The target is a carrier domain-containing protein from Myxococcota.

Target sequence: MDMARSRSELLATFRRTATEVAEKDFNNVAETMSISELGIDSLGMLEIIGSLERELKIQIPDESLAGIQTVKDLLNAVESRQGA

Starting antibody Fv, with heavy (HC) and light (LC) chains each numbered sequentially: VH: QVQLVQSGAEVKKPGASVKVSCKGSGYTGSRDIFHWVRQAPGQRLEWIGEISILFGMKKYNQKFKGRVTLTVDISASTAYMELSSLRSEDTAVYYCARVQLVPYRRATMDIWGQGTLVTVSS VL: DVVMTQSPLSLPVTPGEPASISCRSSQSLRSSRGYNYLNWYLQKPGQSPQLLIYGVSDRASGVPDRFSGSGSGTDFTLKISRVEAEDVGVYYCMQDLRESTTFGQGTKVEIK

Predicted starting complex, target first:
């Protein structure tokens, strides 16, 4: 059984990974923030998603990622794959 | 195997617009990032911009801001670059290229189209 | 924009001899994770550019080991240990760390 992370653990993982990938301090990122407000480009987002998939040992279907606008949307997609 | 096939050469007058297509085969469709690069005769390669399919995000070289539009038609597996208000200095070969993202490796433009010559002359 | 400067701009070589191309960036290309966003492309006559080296020193698929890259920060080098006739063309360094991707002027390698 793969280890499931709590919502707060997922947010912490996003913050760390995004900071590493985008080379910006995202320690104060709230779930309600839009992806565009973070200044992360498409490549950065794909790198963050890949890091999350690797670290959490999940595969997020592209259909679950389409239309993501906020950090909350991304974390919801991640959580749905942990419960699958 | 992914291949990028571009539309044919075009001759345009100053002030016109051109729309270059880039058709991919073997698309999964969603995680690719497509770049556009041009090369004027005797000049270096010049990046125009990029578009992601999955996020709908676009990024443009500021030099072309306001004159270039990047779009994608997912059902046709085709990316488009439209350049408006053409000038003679826009005469160049226009390339599309794909960025491949792999785990633990940085992505860069690894698959290129054959190029499309756009000639702007009166 | 990050300015990429190549030297030399023209490089006539004798087959079997080594070749070396320098690339300098106006800003460091090193990320906080230690990766340098410096790539090399070869454009053979009449062809599209092809990826040769990425991340300073990693050869793209199918690229012979006579090609090697080195450097970090702002100074980078491409070496060909023994030039072959098929190596003619224009070599470009390219950075993709910043908001706008930029290329060097190109180095034209020719057989003399």
């Amino acid at each position: 059984m793969d280890m499931a992370r709590s919502r707060s653990e997922l947010l912490a993982t996003f913050r760390r990974t995004a900071t590493e990938v985008a080379e910006k301090d995202f320690n104060n990122v709230a779930e309600t923030m839009s992806i565009s407000e973070l200044g992360i480009d498409s490549l950065g987002m794909l790198e963050i998603i890949g890091s999350l998939e690797r670290e959490l040992k999940i595969q997020i279907p592209d259909e679950s990622l389409a239309g993501i606008q906020t950090v909350k949307d991304l974390l919801n997609a991640v959580e749905s794959r942990q419960g699958a | 195997q992914v291949q990028l096939v571009q539309s044919g050469a075009e001759v345009k007058k100053p002030g016109a617009s051109v729309k270059v297509s880039c058709k991919g085969s073997g698309y999964t469709g969603s995680r690719d990032i497509f770049h556009w690069v041009r090369q004027a005769p005797g000049q270096r390669l010049e990046w125009i911009g990029e578009i992601s399919i999955l996020f709908g995000m676009k990024k443009y070289n500021q030099k072309f801001k306001g004159r270039v539009t990047l779009t994608v038609d997912i059902s046709a597996s085709t990316a488009y670059m439209e350049l408006s208000s053409l000038r003679s200095e826009d005469t160049a070969v226009y390339y599309c290229a794909r960025v491949q993202l792999v785990p633990y490796r940085r992505a860069t433009m690894d698959i290129w189209g054959q190029g499309t010559l756009v000639t702007v002359s009166s | 924009d990050v300015v990429m400067t190549q030297s030399p701009l023209s490089l006539p070589v004798t087959p079997g001899e080594p070749a070396s191309i320098s690339c300098r960036s106006s800003q460091s290309l090193r990320s906080s994770r230690g990766y340098n966003y410096l790539n090399w492309y070869l454009q053979k006559p009449g062809q599209s550019p092809q990826l040769l080296i990425y991340g300073v020193s990693d050869r793209a698929s199918g690229v012979p080991d006579r090609f090697s890259g080195s450097g970090s920060g702002t100074d980078f080098t491409l070496k060909i240990s023994r030039v072959e006739a098929e190596d003619v063309g224009v070599y470009y360094c390219m950075q993709d760390l910043r908001e706008s991707t930029t290329f060097g002027q190109g180095t034209k390698v020719e057989i003399k």

Every structure and outcome here is a computed view of the interface, not a laboratory measurement.

## Mutant 1

Q: Is LC Ser32Arg predicted to be favourable for binding?

A: It is predicted to be neutral, so the starting design remains the incumbent. In CDR-L1, both residues touch target Glu23 and hydrogen-bond to it through their backbone. Arginine also bonds to the Glu23 backbone and reaches target Lys24, without evident benefit.

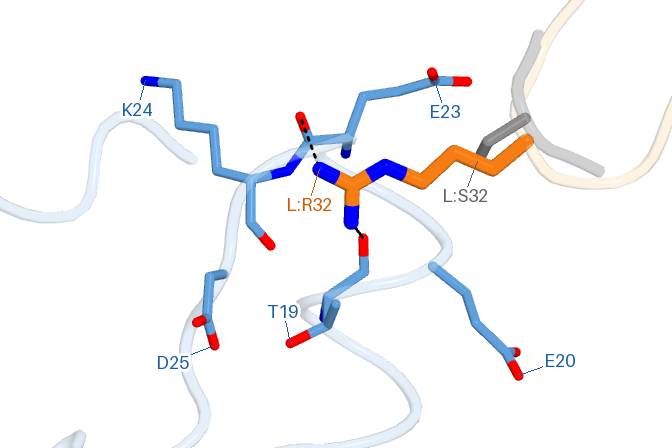
LC Ser32Arg near target Glu20, Glu23 and Lys24, with the old side chain gray, the new one orange and target residues blue. Here and below, any dashes link polar atoms that lie close in one sampled model; the discussion ignores those that don't recur across predictions.

## Mutant 2

Q: Would you expect HC Phe55Tyr to destabilise the complex?

A: Yes, the complex is predicted to be less stable, and phenylalanine stays. This CDR-H2 ring rests against target Met45, Leu46 and Ile49. The mutant cannot be placed reliably, so its contacts are unknown, but a hydroxyl may be hard to accommodate in such a nonpolar patch.

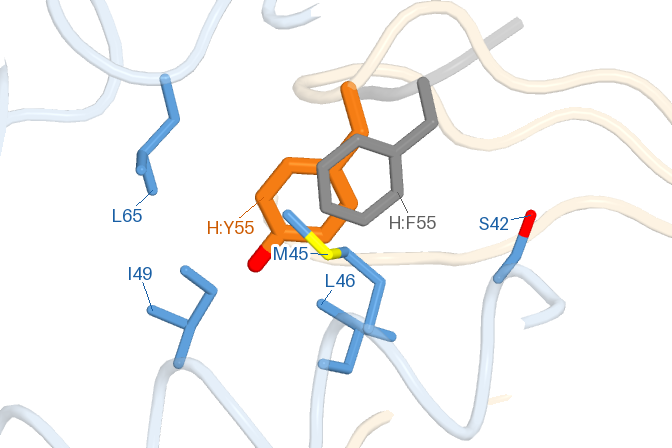
HC Phe55Tyr beside target Met45, Leu46 and Ile49.

## Mutant 3

Q: Is the effect of HC Arg105Pro with LC Val56Ala on predicted affinity positive, negative or null?

A: Null, and neither is kept. These CDR-H3 and CDR-L2 positions make no lasting target contact before or after substitution. Neighbouring HC Arg106 comes to touch target Leu43, to no apparent advantage.

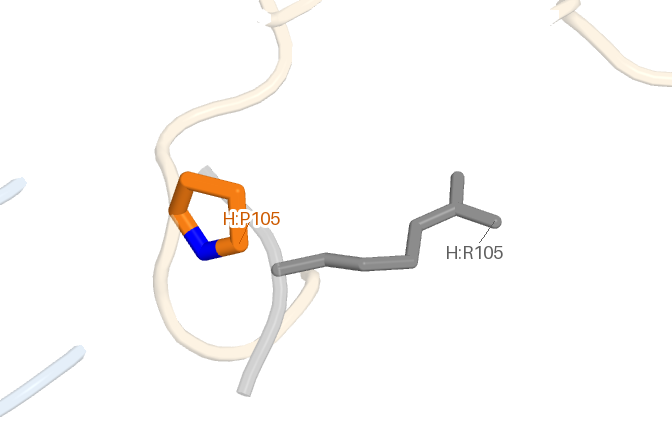
HC Arg105Pro, with the old binder laid onto the new pose and no target residue close enough to draw.

## Mutant 4

Q: Could you say whether HC Lys59Gly with HC Tyr104Asp favours binding?

A: The pair is predicted to be neither favourable nor harmful, and the incumbent stands. Glycine removes a CDR-H2 salt bridge to target Asp41, while position 104 in CDR-H3 has no persistent contact as either residue. The bridge appears dispensable in this setting.

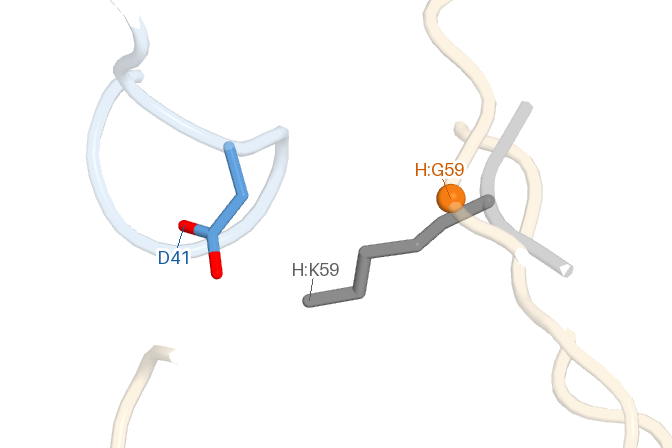
HC Lys59Gly beside target Asp41.

## Mutant 5

Q: Is HC Met57Phe likely to destabilise the complex?

A: No, modelled stability stays about the same, and methionine is retained. In CDR-H2 it lies against target Asp41 and Ser42, whereas phenylalanine meets Ile35, Ser42 and Met45. The two hydrophobic side chains seem to offer contacts of similar worth.

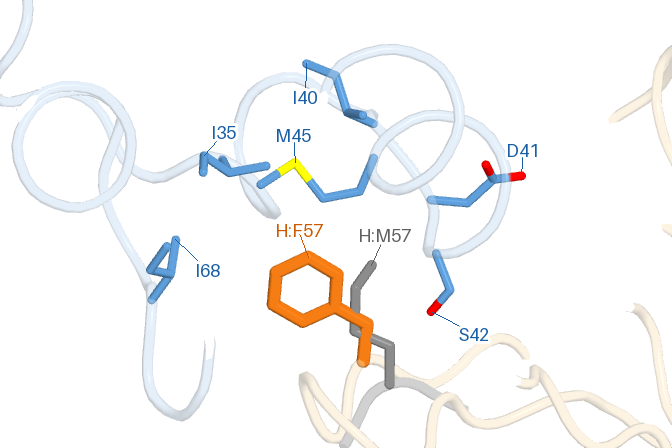
HC Met57Phe among target Ile35, Asp41, Ser42 and Met45.

## Mutant 6

Q: Does HC Tyr104Asp alone have a positive, negative or null effect on computed affinity?

A: Null, so the incumbent is unchanged. Neither side chain engages the target steadily from this CDR-H3 position, which may explain why the added charge is tolerated. Elsewhere, HC Met57 picks up contact with target Met45.

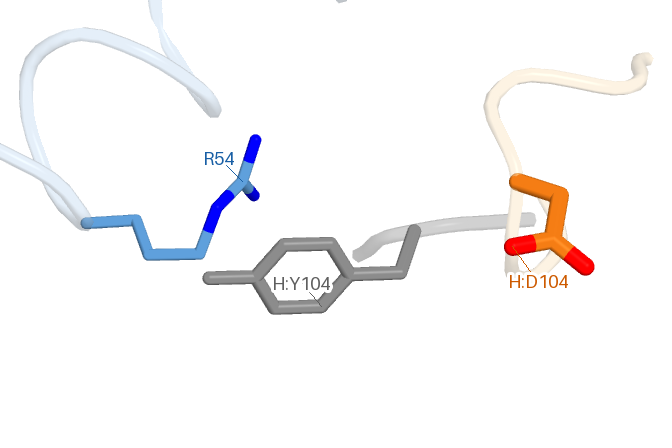
HC Tyr104Asp near target Arg54.

## Mutant 7

Q: Is HC Arg31Leu with LC Ser31Tyr a favourable change?

A: No, it is predicted to be strongly unfavourable, and both are dropped. HC Arg31 in CDR-H1 forms salt bridges with target Glu53 and Asp62, hydrogen-bonds to the Ile60 backbone and leans on Leu46. LC Ser31 in CDR-L1 only grazes target Glu23.

No dependable arrangement emerges for the mutant complex. Leucine cannot replace arginine's polar interactions, which is a plausible cause, although the bulky tyrosine may contribute.

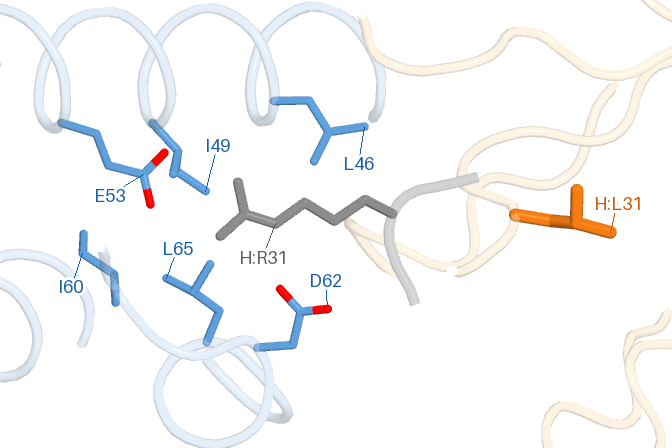
HC Arg31Leu, laid onto the earlier design's pose, near target Leu46, Glu53, Ile60 and Asp62.

## Mutant 8

Q: Would you expect HC Ser30Met with LC Leu97Asn to destabilise the complex?

A: No, the complex is predicted to be stabilised, and this mutant becomes the incumbent. In CDR-H1, methionine still touches target Asp62 but gives up serine's hydrogen bond. In CDR-L3, leucine brushes target Glu23, while asparagine has no settled partner.

Elsewhere, HC Ala107 meets target Leu43, LC Arg33 meets target Glu23, and LC Arg98 forms a salt bridge with target Asp41. LC Ser32 loses its backbone bond to Glu23. The benefit may lie in this rearrangement, and neither substitution can be credited alone.

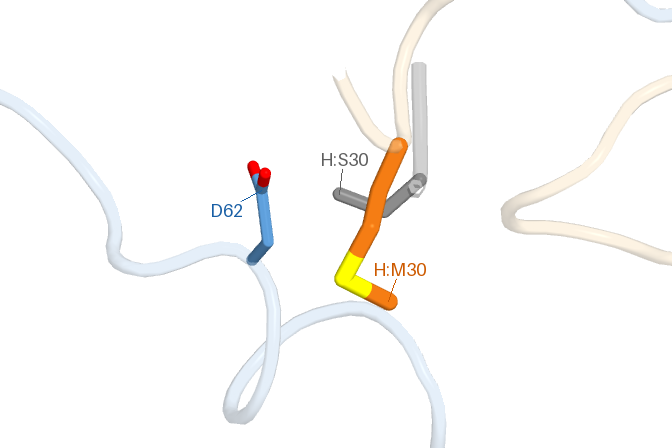
HC Ser30Met beside target Asp62.

## Mutant 9

Q: Is the effect of LC Asp96Tyr on predicted affinity positive, negative or null?

A: Positive, and the substitution joins the incumbent. Aspartate at this CDR-L3 position has no regular target contact, whereas tyrosine rests on Leu43 in a target helix. An aromatic ring probably suits that nonpolar side chain better than a carboxylate does.

CDR-H3 also engages: the HC Tyr104 backbone bonds to target Glu47, and HC Arg105 forms a salt bridge with target Asp41 and touches Leu43. HC Leu54 loses contact with target Asp62 and Ala66, as does LC Arg33 with target Glu23.

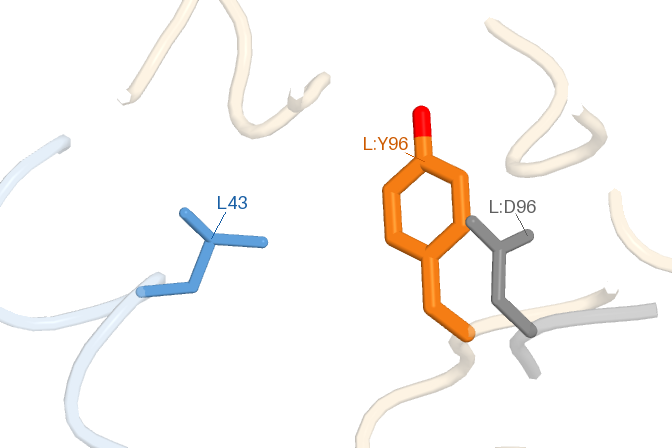
LC Asp96Tyr beside target Leu43.

## Mutant 10

Q: Could you say whether HC Ser52Asp with LC Ser32Gln favours binding?

A: Yes, the prediction is favourable, and both are carried forward. In CDR-H2, aspartate keeps the hydrogen bond to target Ser42 and adds close packing. In CDR-L1, glutamine keeps the backbone bond to target Glu23 but exchanges serine's side-chain bond for packing.

HC Met30 gains a backbone bond to target Asp62, and HC Phe55 and Met57 reach target Ile35, though Phe55 leaves target Leu46. A closer overall fit may be responsible, but each substitution's share is unknown.

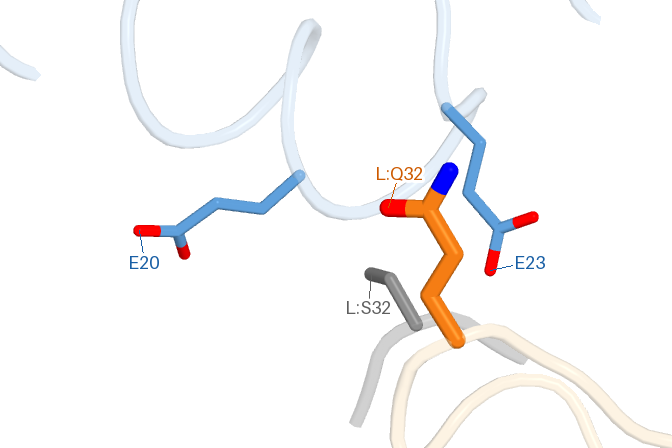
LC Ser32Gln near target Glu20 and Glu23.

## Mutant 11

Q: Is HC Arg105Val likely to destabilise the complex?

A: Yes, computed stability falls, so arginine stays. This CDR-H3 residue now forms a salt bridge with target Asp41, lies along Leu43, Gly44 and Glu47, and bonds to Glu47 through its backbone. Valine retains only the packing against Leu43 and Glu47. HC Met57 also loses target Ile35 and Ser36, and LC Arg98 no longer nestles against target Glu23.

Replacing this arginine is tolerated in mutant 3, where it is not engaged, so its value seems to depend on the loop reaching the target.

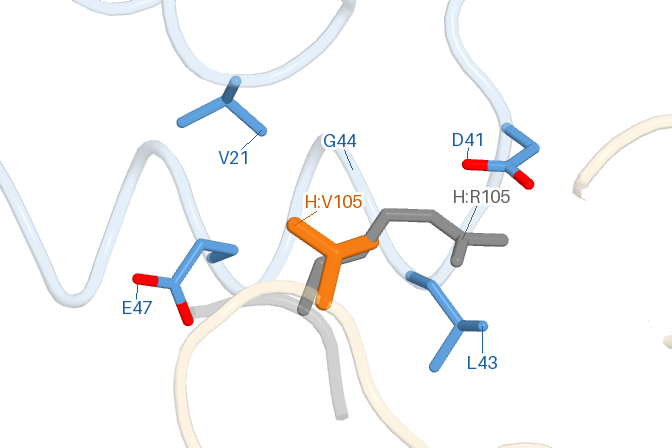
HC Arg105Val among target Asp41, Leu43, Gly44 and Glu47.

## Mutant 12

Q: Do HC Asp52Ser and HC Arg105Asp together have a positive, negative or null effect on modelled affinity?

A: Negative, and the incumbent holds. Serine keeps the hydrogen bond to target Ser42 without the packing. Aspartate at 105 keeps the backbone bond to target Glu47, but forfeits arginine's packing and Asp41 salt bridge and puts a negative charge beside Glu47.

LC Arg33 gains a salt bridge to Glu47, while HC Phe55 and Met57 lose target Ile68 and Ile35, respectively. Charge mismatch is a reasonable explanation, though the reversion at 52 may share the cost.

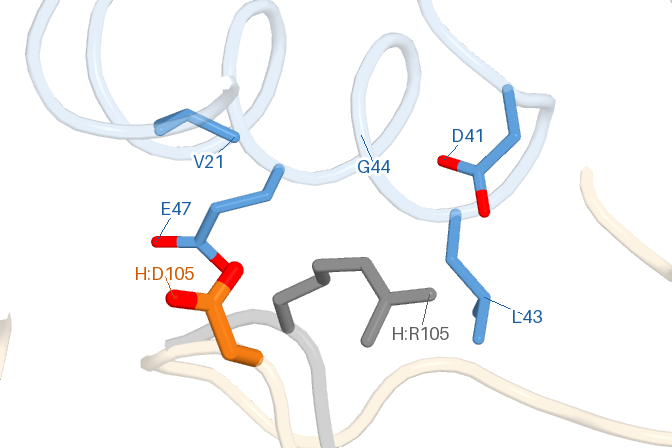
HC Arg105Asp near target Asp41, Leu43 and Glu47.

## Mutant 13

Q: Is HC Glu50Phe with LC Tyr96Asp favourable for binding?

A: No, predicted binding is much poorer, and neither is adopted. Position 50 in CDR-H2 only skims target Ser42 as either residue, while LC Asp96 gives up the ring's contact with target Leu43. Among other shifts, HC Lys59 loses its salt bridge to target Asp41, and HC Met57 trades target Ser36 and Met45 for Asp41.

Mutant 9 suggests that losing the tyrosine explains part of the drop, and phenylalanine may also disturb its neighbours.

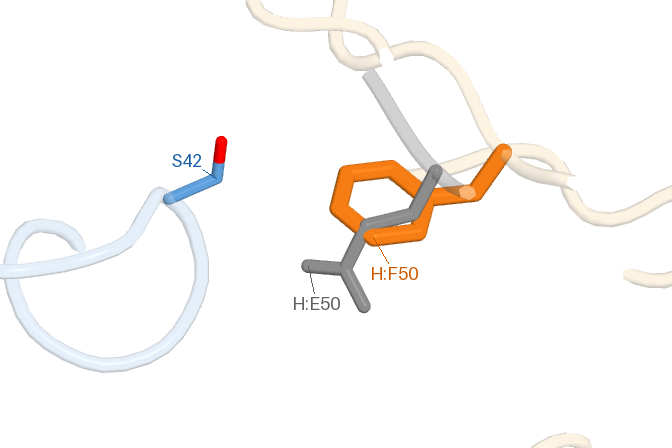
HC Glu50Phe beside target Ser42.

## Mutant 14

Q: Would you expect HC Tyr104Asp with HC Arg106Pro to destabilise the complex?

A: Yes, a large loss of stability is predicted, and the incumbent remains. Position 104 loses its backbone bond to target Glu47, and 106 its faint contact with target Leu43. Between them, HC Arg105 loses its Asp41 salt bridge, Leu43 packing and Glu47 backbone bond. New salt bridges from LC Arg33 to Glu47 and LC Arg98 to Asp41 evidently do not compensate.

Proline restricts the backbone and may reshape CDR-H3. However, Tyr104Asp is neutral only in mutants where this stretch starts out unengaged, so it could matter here too.

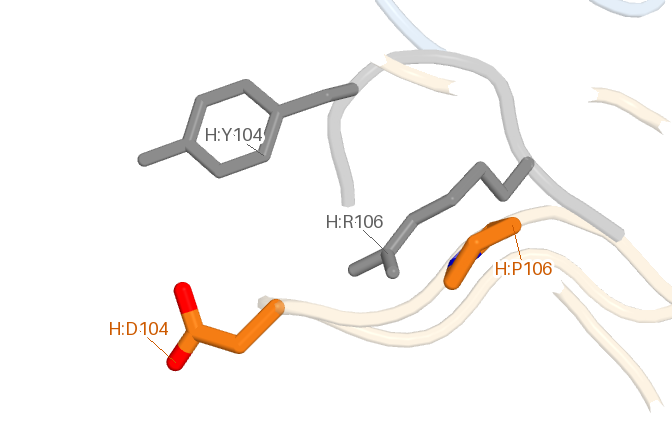
HC Tyr104Asp and Arg106Pro, with the old binder laid onto the new pose and no target residue close enough to draw.

## Mutant 15

Q: Is the effect of HC Arg31Lys with HC Arg105Ser on predicted affinity positive, negative or null?

A: Negative, so both arginines stay. Lysine preserves the contact with target Leu46 and the Glu53 salt bridge, but not the links to Asp62 and the Ile60 backbone. Serine hydrogen-bonds to target Glu47 but lacks arginine's packing and Asp41 bridge. LC Arg98 also loses its salt bridge to target Glu23. Arginine's reach and branched charged tip probably matter, although the substitutions' costs cannot be separated.

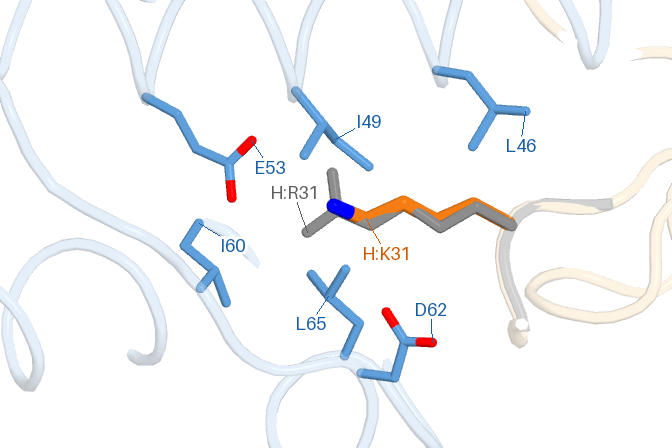
HC Arg31Lys near target Leu46, Glu53, Ile60 and Asp62.

## What the target wants

Mutant 10 is the best overall, with a confidently modelled interface and far better predicted binding than the start. It carries HC Ser30Met and Ser52Asp, with LC Ser32Gln, Asp96Tyr and Leu97Asn.

Final sequence: VH: QVQLVQSGAEVKKPGASVKVSCKGSGYTGMRDIFHWVRQAPGQRLEWIGEIDILFGMKKYNQKFKGRVTLTVDISASTAYMELSSLRSEDTAVYYCARVQLVPYRRATMDIWGQGTLVTVSS VL: DVVMTQSPLSLPVTPGEPASISCRSSQSLRSQRGYNYLNWYLQKPGQSPQLLIYGVSDRASGVPDRFSGSGSGTDFTLKISRVEAEDVGVYYCMQYNRESTTFGQGTKVEIK

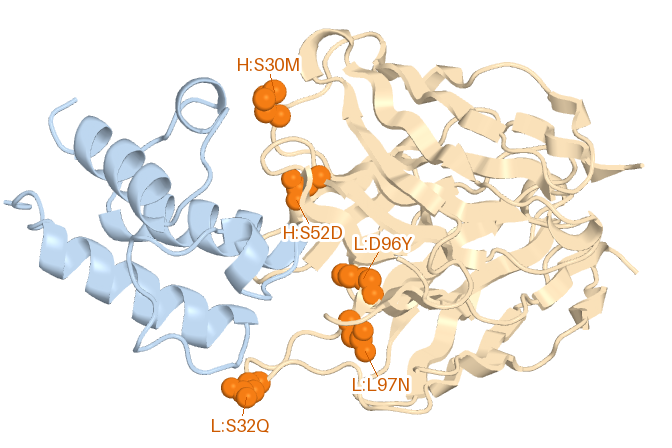
The whole final complex, with the target pale blue, the binder pale orange and side chains that differ from the start as orange spheres.

The predictions favour a binder that covers the target's nonpolar helical surface and pairs with the acidic residues around it. For the nonpolar part, they favour tyrosine at LC 96 against target Leu43, and phenylalanine at HC 55 against target Ile35, Met45, Ile49 and Ile68. HC Ile33 and Leu101 cover target Leu43 and Leu46, while HC 57 accepts methionine or phenylalanine in the starting design.

For the acidic part, they favour arginine at HC 31, facing target Glu53 and Asp62, and at HC 105, facing target Asp41. HC Met30, HC Asp52 and LC Gln32 hydrogen-bond to target Asp62, Ser42 and Glu23, respectively, though their individual worth is untested.

The predictions argue against a hydroxyl on HC Phe55, aspartate at LC 96, and short or acidic side chains at HC 105 once it is engaged. Paired substitutions also advise caution about replacing HC Arg31, adding bulk at HC 50, or placing aspartate and proline around HC Arg105. Extra contacts alone do not ensure better predicted binding, and a substitution tolerated in one design needs checking again when the interface shifts.